# Shaping a nanobody against ribosomal protein L19

The surface of 50S ribosomal protein L19 considered here is made of several strands and their neighbouring loops. It mixes nonpolar side chains, charged groups and exposed backbone.

Target sequence: MAKRGHIHDFTGQEIREGDTLVYAARRGNSVRMVEAVVLRTYTENYKGRVLPMLKVKPTGNESGWVKRATFRVETVAAEHVAVTVPAEVPAGV

Starting nanobody (VHH) sequence: EVQLVESGGGVVQPGGSLRLSCAASGFSLSNASIYWYRQAAGIERELIASIALTGFKFYVDSVKGRFTISRDNSENTMYLQMNSLRAEDTGLYYCAARRIVDGIVLHYWGQGTLVTVSS

Backbone model:
């Protein structure tokens, strides 16, 4: 299946299904860094703007002192993530 | 010395099954994220399945329902069970592992094992 070349993280790295990434999640008045796997990519149209969005599943690896017991699929904006393990590695290696 | 060594590749007919193994030495898989990638000739190496630290399993759509990733921590080995194989599954299959130790990210790759699906 040909990849879609239109959705990137804030650093300019393409985002594909299966990528591992990190994002910042708000928890009350604090922030956690959360590792997750990309399940789906899509776009939303909000007030005439195209917003690249992701459905992600947290891996359980996250910052903070108190660990969560359960993890659910989350919706995050592509501009708020950084890819750490790409699902596709260039053939020339 | 740290190594990941794949085995179990071979030639199989369409519709057949193979089980790939990946034995780790020099570190424990129990604290690693684990992955299987495949690479067909002339294209990029692509992820096909993974297990996160929590045990969450991910499969790409092209293999979902046909492939099963697993690990056996007592044998320090990860597996990929491949059923209902198709010609497009032909390629070099690599295992990989990722650990974070004291803030350092460690990535390990196997050498690859060849799977050929042909009549």
């Amino acid at each position: 299946m040909a990849k879609r070349g239109h959705i990137h993280d804030f650093t300019g790295q393409e985002i594909r299904e299966g990528d591992t990434l990190v994002y910042a999640a708000r928890r009350g008045n604090s922030v956690r860094m959360v590792e997750a796997v990309v399940l789906r990519t899509y776009t939303e149209n909000y007030k005439g703007r195209v917003l690249p969005m992701l459905k992600v599943k947290p891996t359980g690896n996250e910052s903070g002192w108190v660990k969560r017991a359960t993890f659910r699929v989350e919706t995050v904006a592509a501009e708020h993530v950084a890819v750490t393990v790409p699902a596709e590695v260039p053939a020339g290696v | 010395e740290v190594q990941l060594v794949e085995s179990g590749g071979g030639v199989v007919q369409p519709g057949g099954s193979l089980r790939l193994s990946c034995a780790a030495s020099g570190f424990s898989l129990s604290n690693a994220s684990i992955y299987w990638y495949r690479q067909a000739a002339g294209i990029e190496r692509e992820l096909i399945a993974s297990i996160a630290l929590t045990g969450f399993k991910f499969y790409v759509d092209s293999v979902k329902g046909r492939f099963t990733i697993s690990r056996d921590n007592s044998e320090n080995t990860m597996y990929l069970q491949m059923n209902s194989l198709r010609a497009e599954d032909t390629g070099l299959y690599y295992c990989a592992a990722r650990r974070i130790v004291d803030g350092i990210v460690l990535h390990y790759w196997g050498q690859g094992t060849l799977v050929t699906v042909s009549s």

All structures and changes in binding described here are computed, and none is confirmed by measurement. Residues are numbered sequentially along each chain, not by an antibody scheme. Each variant is built on the baseline, the best design so far, and compared with it.

## 1. A52R+R98S

Binder Ala52 in CDR2 becomes arginine, and Arg98 in CDR3 becomes serine. The starting design has no reliable placement on the target, so their contacts are unknown. Bearing A52R+R98S, the binder is predicted to bind less strongly. Its placement is also uncertain, which leaves the result unexplained, and the baseline stays.

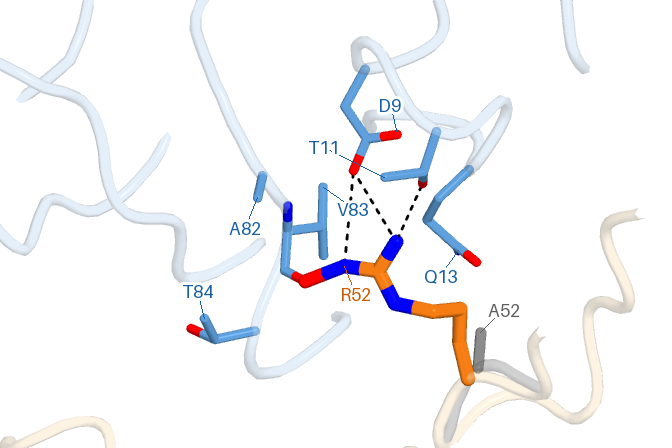
A52R near target Asp9, Gln13 and Val83, with the old binder laid onto the new pose (old side chain gray, new orange, target residues blue). Here and below, any dashes link polar atoms that lie close in one sampled model; only those that persist from model to model count as bonds in the text.

## 2. Y35F+F58R

Binder Tyr35 in CDR1 loses its hydroxyl, and Phe58 in CDR2 trades its ring for a positive charge. Neither has known contacts. Y35F+F58R is expected to weaken binding. No dependable pose emerges to show why, and both edits are dropped.

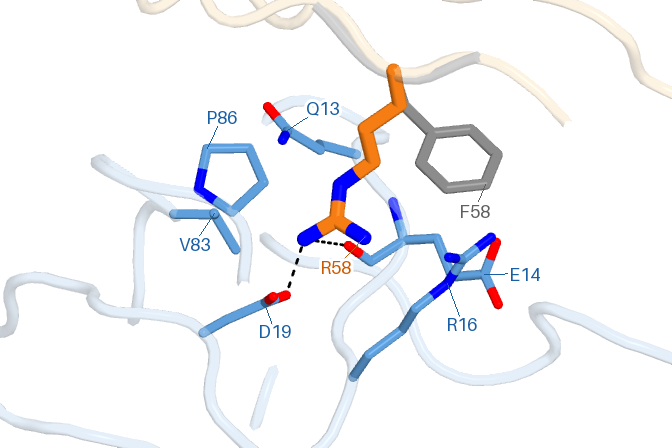
F58R near target Glu14, Arg16 and Asp19, with the old binder laid onto the new pose.

## 3. T54N

Binder Thr54 in CDR2, its contacts likewise unknown, becomes asparagine. The T54N variant's affinity is estimated to be higher than the baseline's, and the edit is kept.

A defined pose now appears. Asn54 hydrogen-bonds to the backbone of target Pro58 and Thr59, pairs its own backbone with that of Thr59, and rests against Thr59, Gly60 and Phe71. Its amide reaches farther than threonine's hydroxyl, which probably helps fasten CDR2 to this loop.

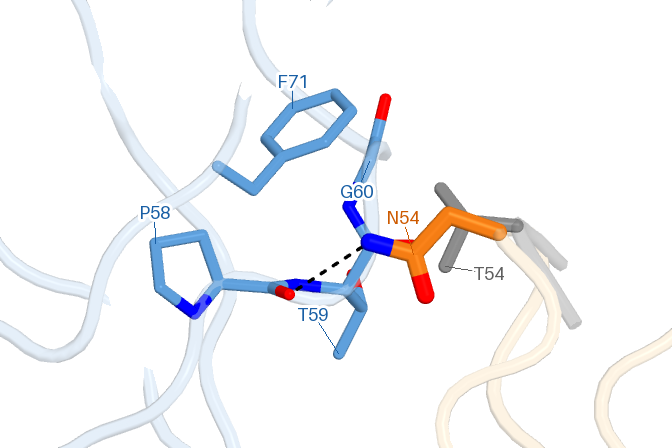
T54N with target Pro58, Thr59, Gly60 and Phe71.

## 4. Y35N+F56Y

Binder Tyr35, which lies against target Val85, shrinks to asparagine. Phe56 in CDR2, which touches target Leu39 and Lys57, gains a hydroxyl. With Y35N+F56Y, the binder is predicted to grip far worse, and the pair is discarded. The pose becomes uncertain. Lost cover over Val85 or a hydroxyl in nonpolar surroundings could be responsible.

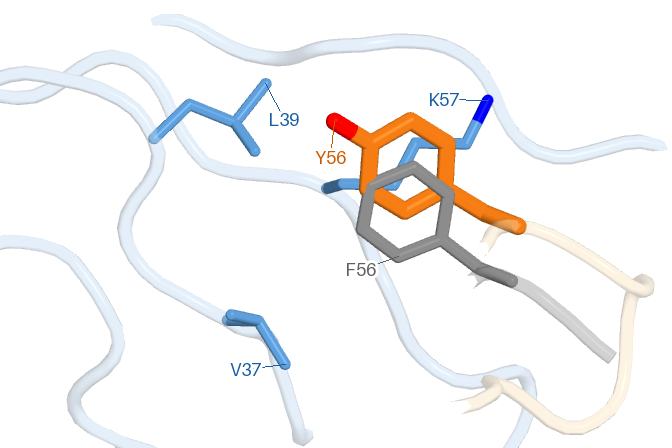
F56Y with target Val37, Leu39 and Lys57.

## 5. N54L

Binder Asn54, bonded to the backbone of target Pro58 and Thr59, becomes leucine. Bearing N54L, the binder is predicted to bind far less strongly, and it cannot be placed reliably. Leucine is similar in size, but its side chain forms no hydrogen bonds, which suggests that filling the space is not enough. Asn54 stays.

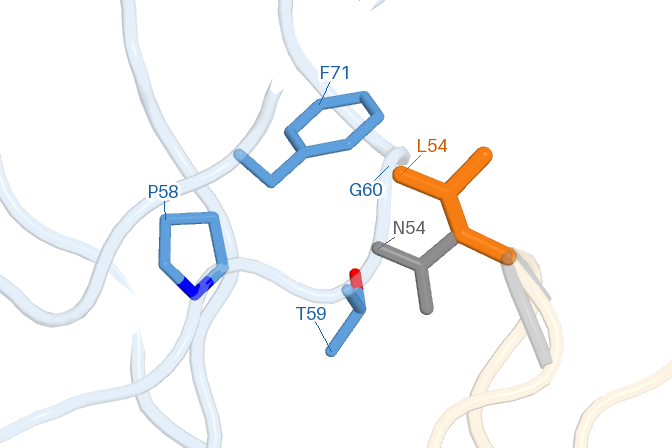
N54L laid onto the earlier pose, with target Pro58, Thr59, Gly60 and Phe71.

## 6. S28T+F58E

Binder Ser28 in CDR1, which makes no lasting contact, becomes threonine. Phe58, which covers target Glu17, Gly18, Val37 and Leu39, becomes glutamate. S28T+F58E is expected to weaken binding greatly and is not kept. No clear pose remains. A carboxylate would plausibly suit neither Glu17 nor its nonpolar neighbours, though the two edits are not separated.

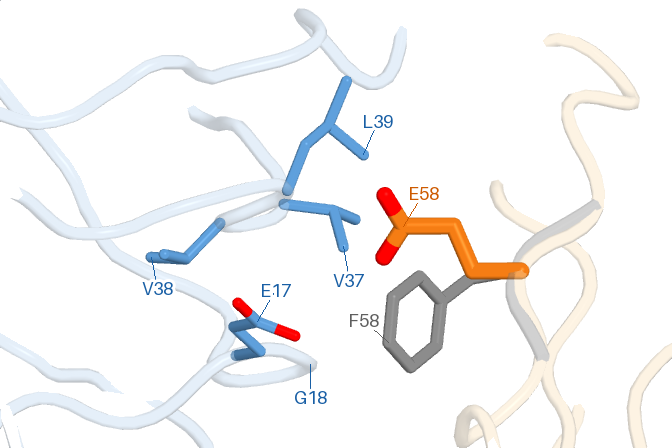
F58E laid onto the earlier pose, with target Glu17, Gly18, Val37 and Leu39.

## 7. N54T+H107I

Binder Asn54, on the target's Pro58–Gly60 loop, reverts to threonine. His107 in CDR3, against target Val85, becomes isoleucine. This variant's affinity is estimated to be far lower than that of the baseline, which stands. The pose is unresolved. Giving up the amide probably contributes, while isoleucine's share is unknown.

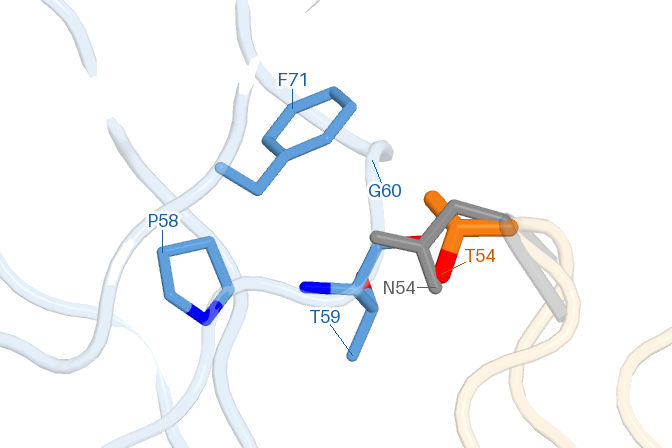
N54T laid onto the earlier pose, with target Pro58, Thr59, Gly60 and Phe71.

## 8. F56W+H107W

Tryptophan replaces both binder Phe56, beside target Leu39 and Lys57, and binder His107, beside target Val85. With F56W+H107W, the binder is predicted to grip worse, so neither edit is kept. The larger rings may crowd one site or both, but there is no trustworthy pose to check.

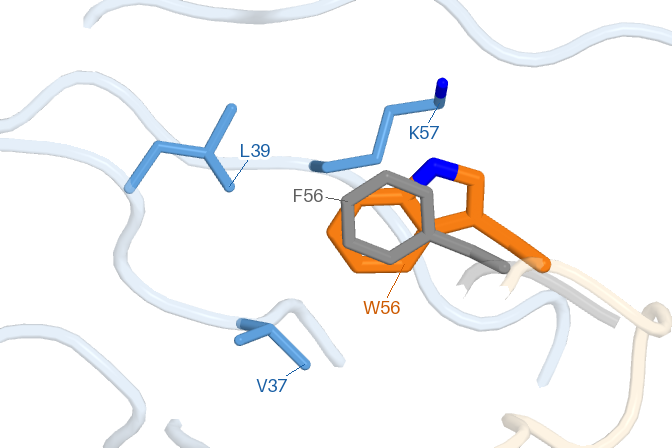
F56W with target Val37, Leu39 and Lys57.

## 9. N54S

Binder Asn54, hydrogen-bonded to target Pro58 and Thr59, becomes serine. Bearing N54S, the binder is predicted to bind less strongly, and its placement is uncertain. Serine is polar but, like threonine, probably too short to reproduce the amide's bonds. The baseline is unchanged.

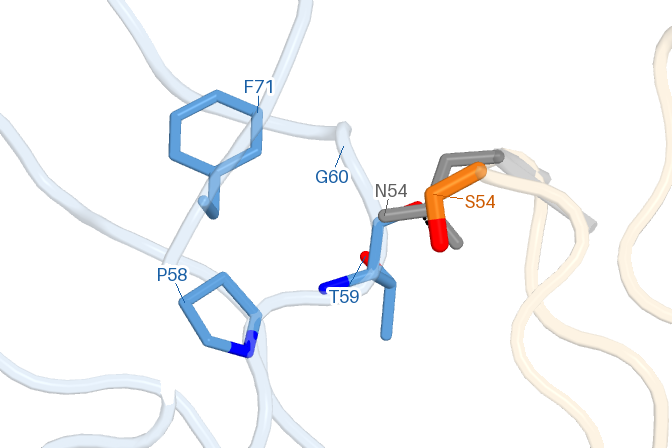
N54S with target Pro58, Thr59, Gly60 and Phe71.

## 10. F58L

Binder Phe58, lying over target Glu17, Gly18, Val37 and Leu39, becomes leucine. F58L is expected to weaken binding greatly, and no settled pose results. Nonpolar character alone seems insufficient: a flat ring can lie close over a glycine in a way that branched leucine may not. Phe58 stays.

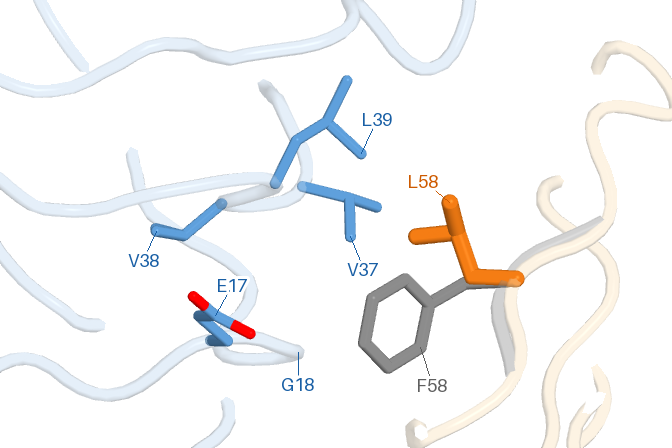
F58L laid onto the earlier pose, with target Glu17, Gly18, Val37 and Leu39.

## 11. R98L+H107F

Binder Arg98, which forms a salt bridge with target Glu35 and touches Val85, becomes leucine. Binder His107, also on Val85, becomes phenylalanine. This variant's affinity is estimated to be higher than the baseline's, and both edits carry forward.

Leu98 and Phe107 both sit against Val85. Elsewhere, binder Tyr35 gains a hydrogen bond to target Thr20, and binder Ile100 meets target Asn61. A more nonpolar setting for the valine apparently outweighs the lost salt bridge, although this comparison cannot divide the credit.

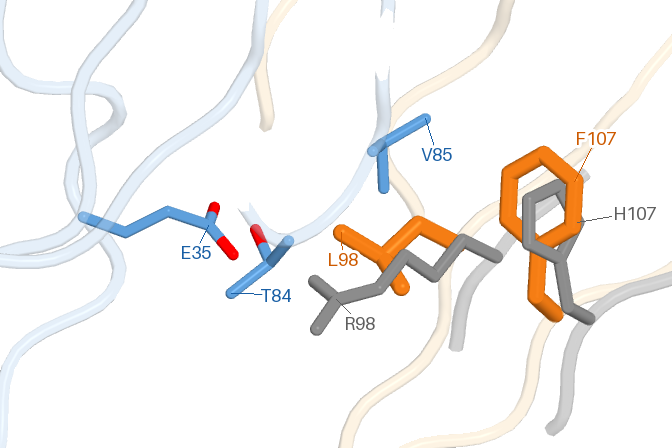
R98L+H107F with target Glu35, Thr84 and Val85.

## 12. N54T+L98R

Binder Asn54, on the target's Pro58–Gly60 loop, and Leu98, on target Val85, revert to their starting residues. With N54T+L98R, the binder is predicted to grip worse, so the baseline holds.

Thr54 bonds to the backbone of Thr59 but not Pro58. Arg98 only grazes target Thr84 and Val85, without its salt bridge, and the bond from binder Tyr35 to target Thr20 disappears. Losses at either site could explain the decline. This variant differs from the start only by H107F yet has a defined pose, which suggests that Phe107 helps seat the binder.

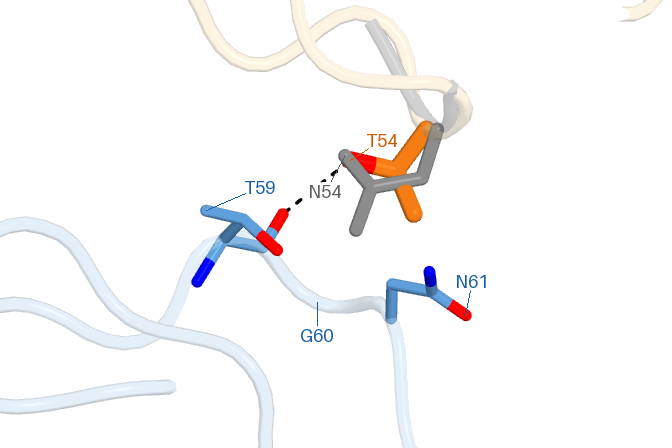
N54T with target Thr59, Gly60 and Asn61, the old binder laid onto the new pose.

## 13. F56Y+F58Q

Binder Phe56, against target Leu39 and Lys57, becomes tyrosine. Binder Phe58, against target Glu17, Gly18 and Val37, becomes glutamine. Bearing F56Y+F58Q, the binder is predicted to bind far less strongly, and the pair is dropped. Its position is no longer clear. Both edits add polarity where the target likely favours plain rings.

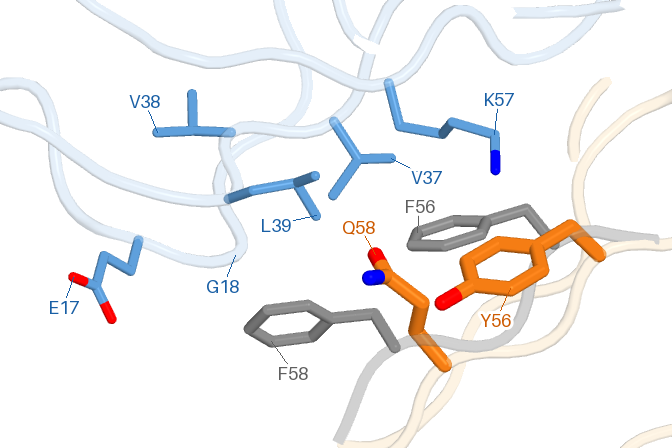
F56Y+F58Q with target Glu17, Gly18, Val37, Leu39 and Lys57.

## 14. I100Q+V105L

In the binder's CDR3, Ile100, which touches target Asn61, becomes glutamine, and Val105, which has no consistent partner, becomes leucine. I100Q+V105L is expected to improve binding and joins the baseline.

Gln100 hydrogen-bonds to Asn61, while Leu105 brushes target Glu35, Asn61 and Thr84. Binder Glu44 also comes against target Glu88, despite their like charges. Matching one amide with another is a plausible source of the gain, but neither edit is tested alone.

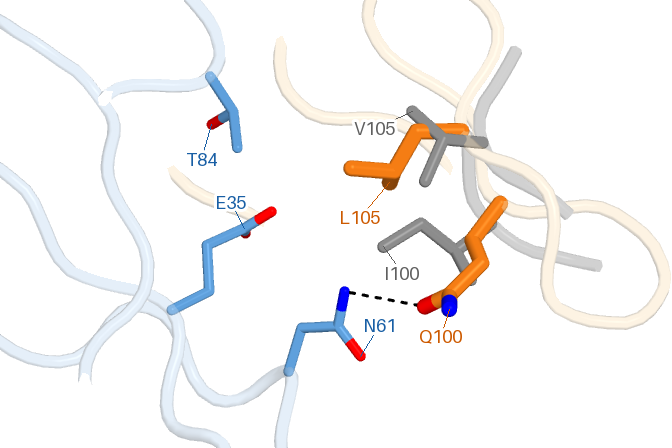
I100Q+V105L with target Glu35, Asn61 and Thr84.

## 15. F56P

Binder Phe56, now touching target Val37, Leu39 and Lys57, becomes proline. The F56P variant's affinity is estimated to be far lower than the baseline's, and no reliable pose is found. Proline removes the aromatic surface and may also distort CDR2. Phe56 stays.

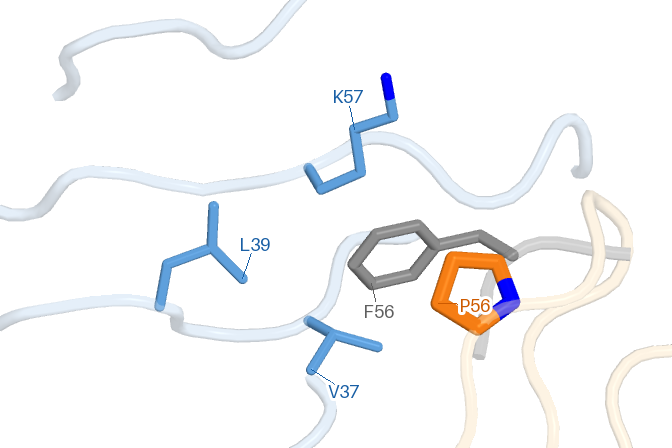
F56P with target Val37, Leu39 and Lys57.

## 16. F56Y+Q100Y

Tyrosine replaces binder Phe56, on target Val37, Leu39 and Lys57, and binder Gln100, bonded to target Asn61. With F56Y+Q100Y, the binder is predicted to grip far worse, and both edits are rejected. The pose is undetermined. Every variant containing F56Y fares badly, which casts suspicion on the hydroxyl, but each also carries a second edit.

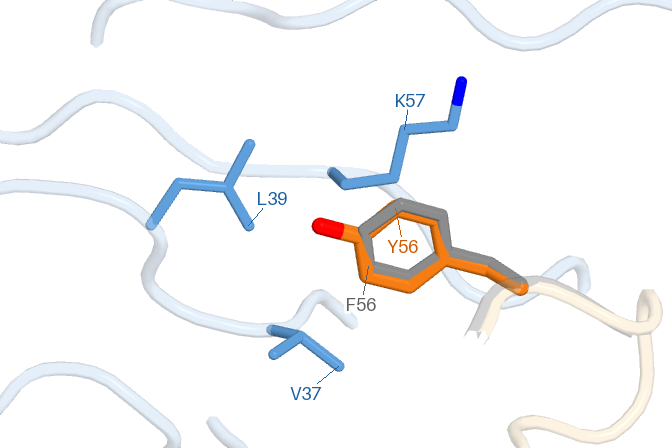
F56Y laid onto the earlier pose, with target Val37, Leu39 and Lys57.

## What the target wants from a binder

The best design carries T54N+R98L+I100Q+V105L+H107F. It is predicted to bind far better than the start, with a confidently modelled interface.

Final sequence: EVQLVESGGGVVQPGGSLRLSCAASGFSLSNASIYWYRQAAGIERELIASIALNGFKFYVDSVKGRFTISRDNSENTMYLQMNSLRAEDTGLYYCAALRQVDGILLFYWGQGTLVTVSS

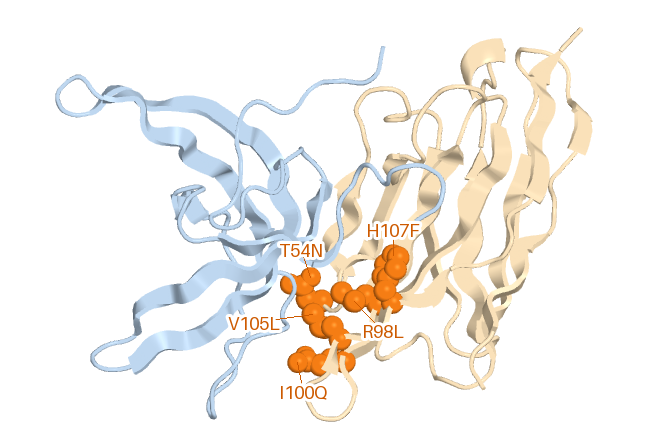
The final complex, with the target pale blue, the binder pale orange and side chains that differ from the start as orange spheres.

At the target's Pro58–Asn61 loop, the predictions favour amides. Binder Asn54 is the clearest case, outperforming threonine, serine and leucine. Gln100 offers a partner for target Asn61, though its support comes from a paired edit.

Over target Gly18, Val37 and Leu39, they favour phenylalanine at binder positions 56 and 58. Around target Val85, they favour a largely nonpolar cluster of binder Leu98, Phe107 and Tyr35, whose hydroxyl also reaches target Thr20. Binder framework residues Tyr37, Arg45, Leu47 and Trp109 meet the target's Pro86–Val89 stretch in the model, but no variant probes them.

The predictions argue against short or nonpolar side chains at position 54, proline at 56 and loss of the ring at 58. Less directly, they also discourage tyrosine at 56 and tryptophans at 56 and 107 together.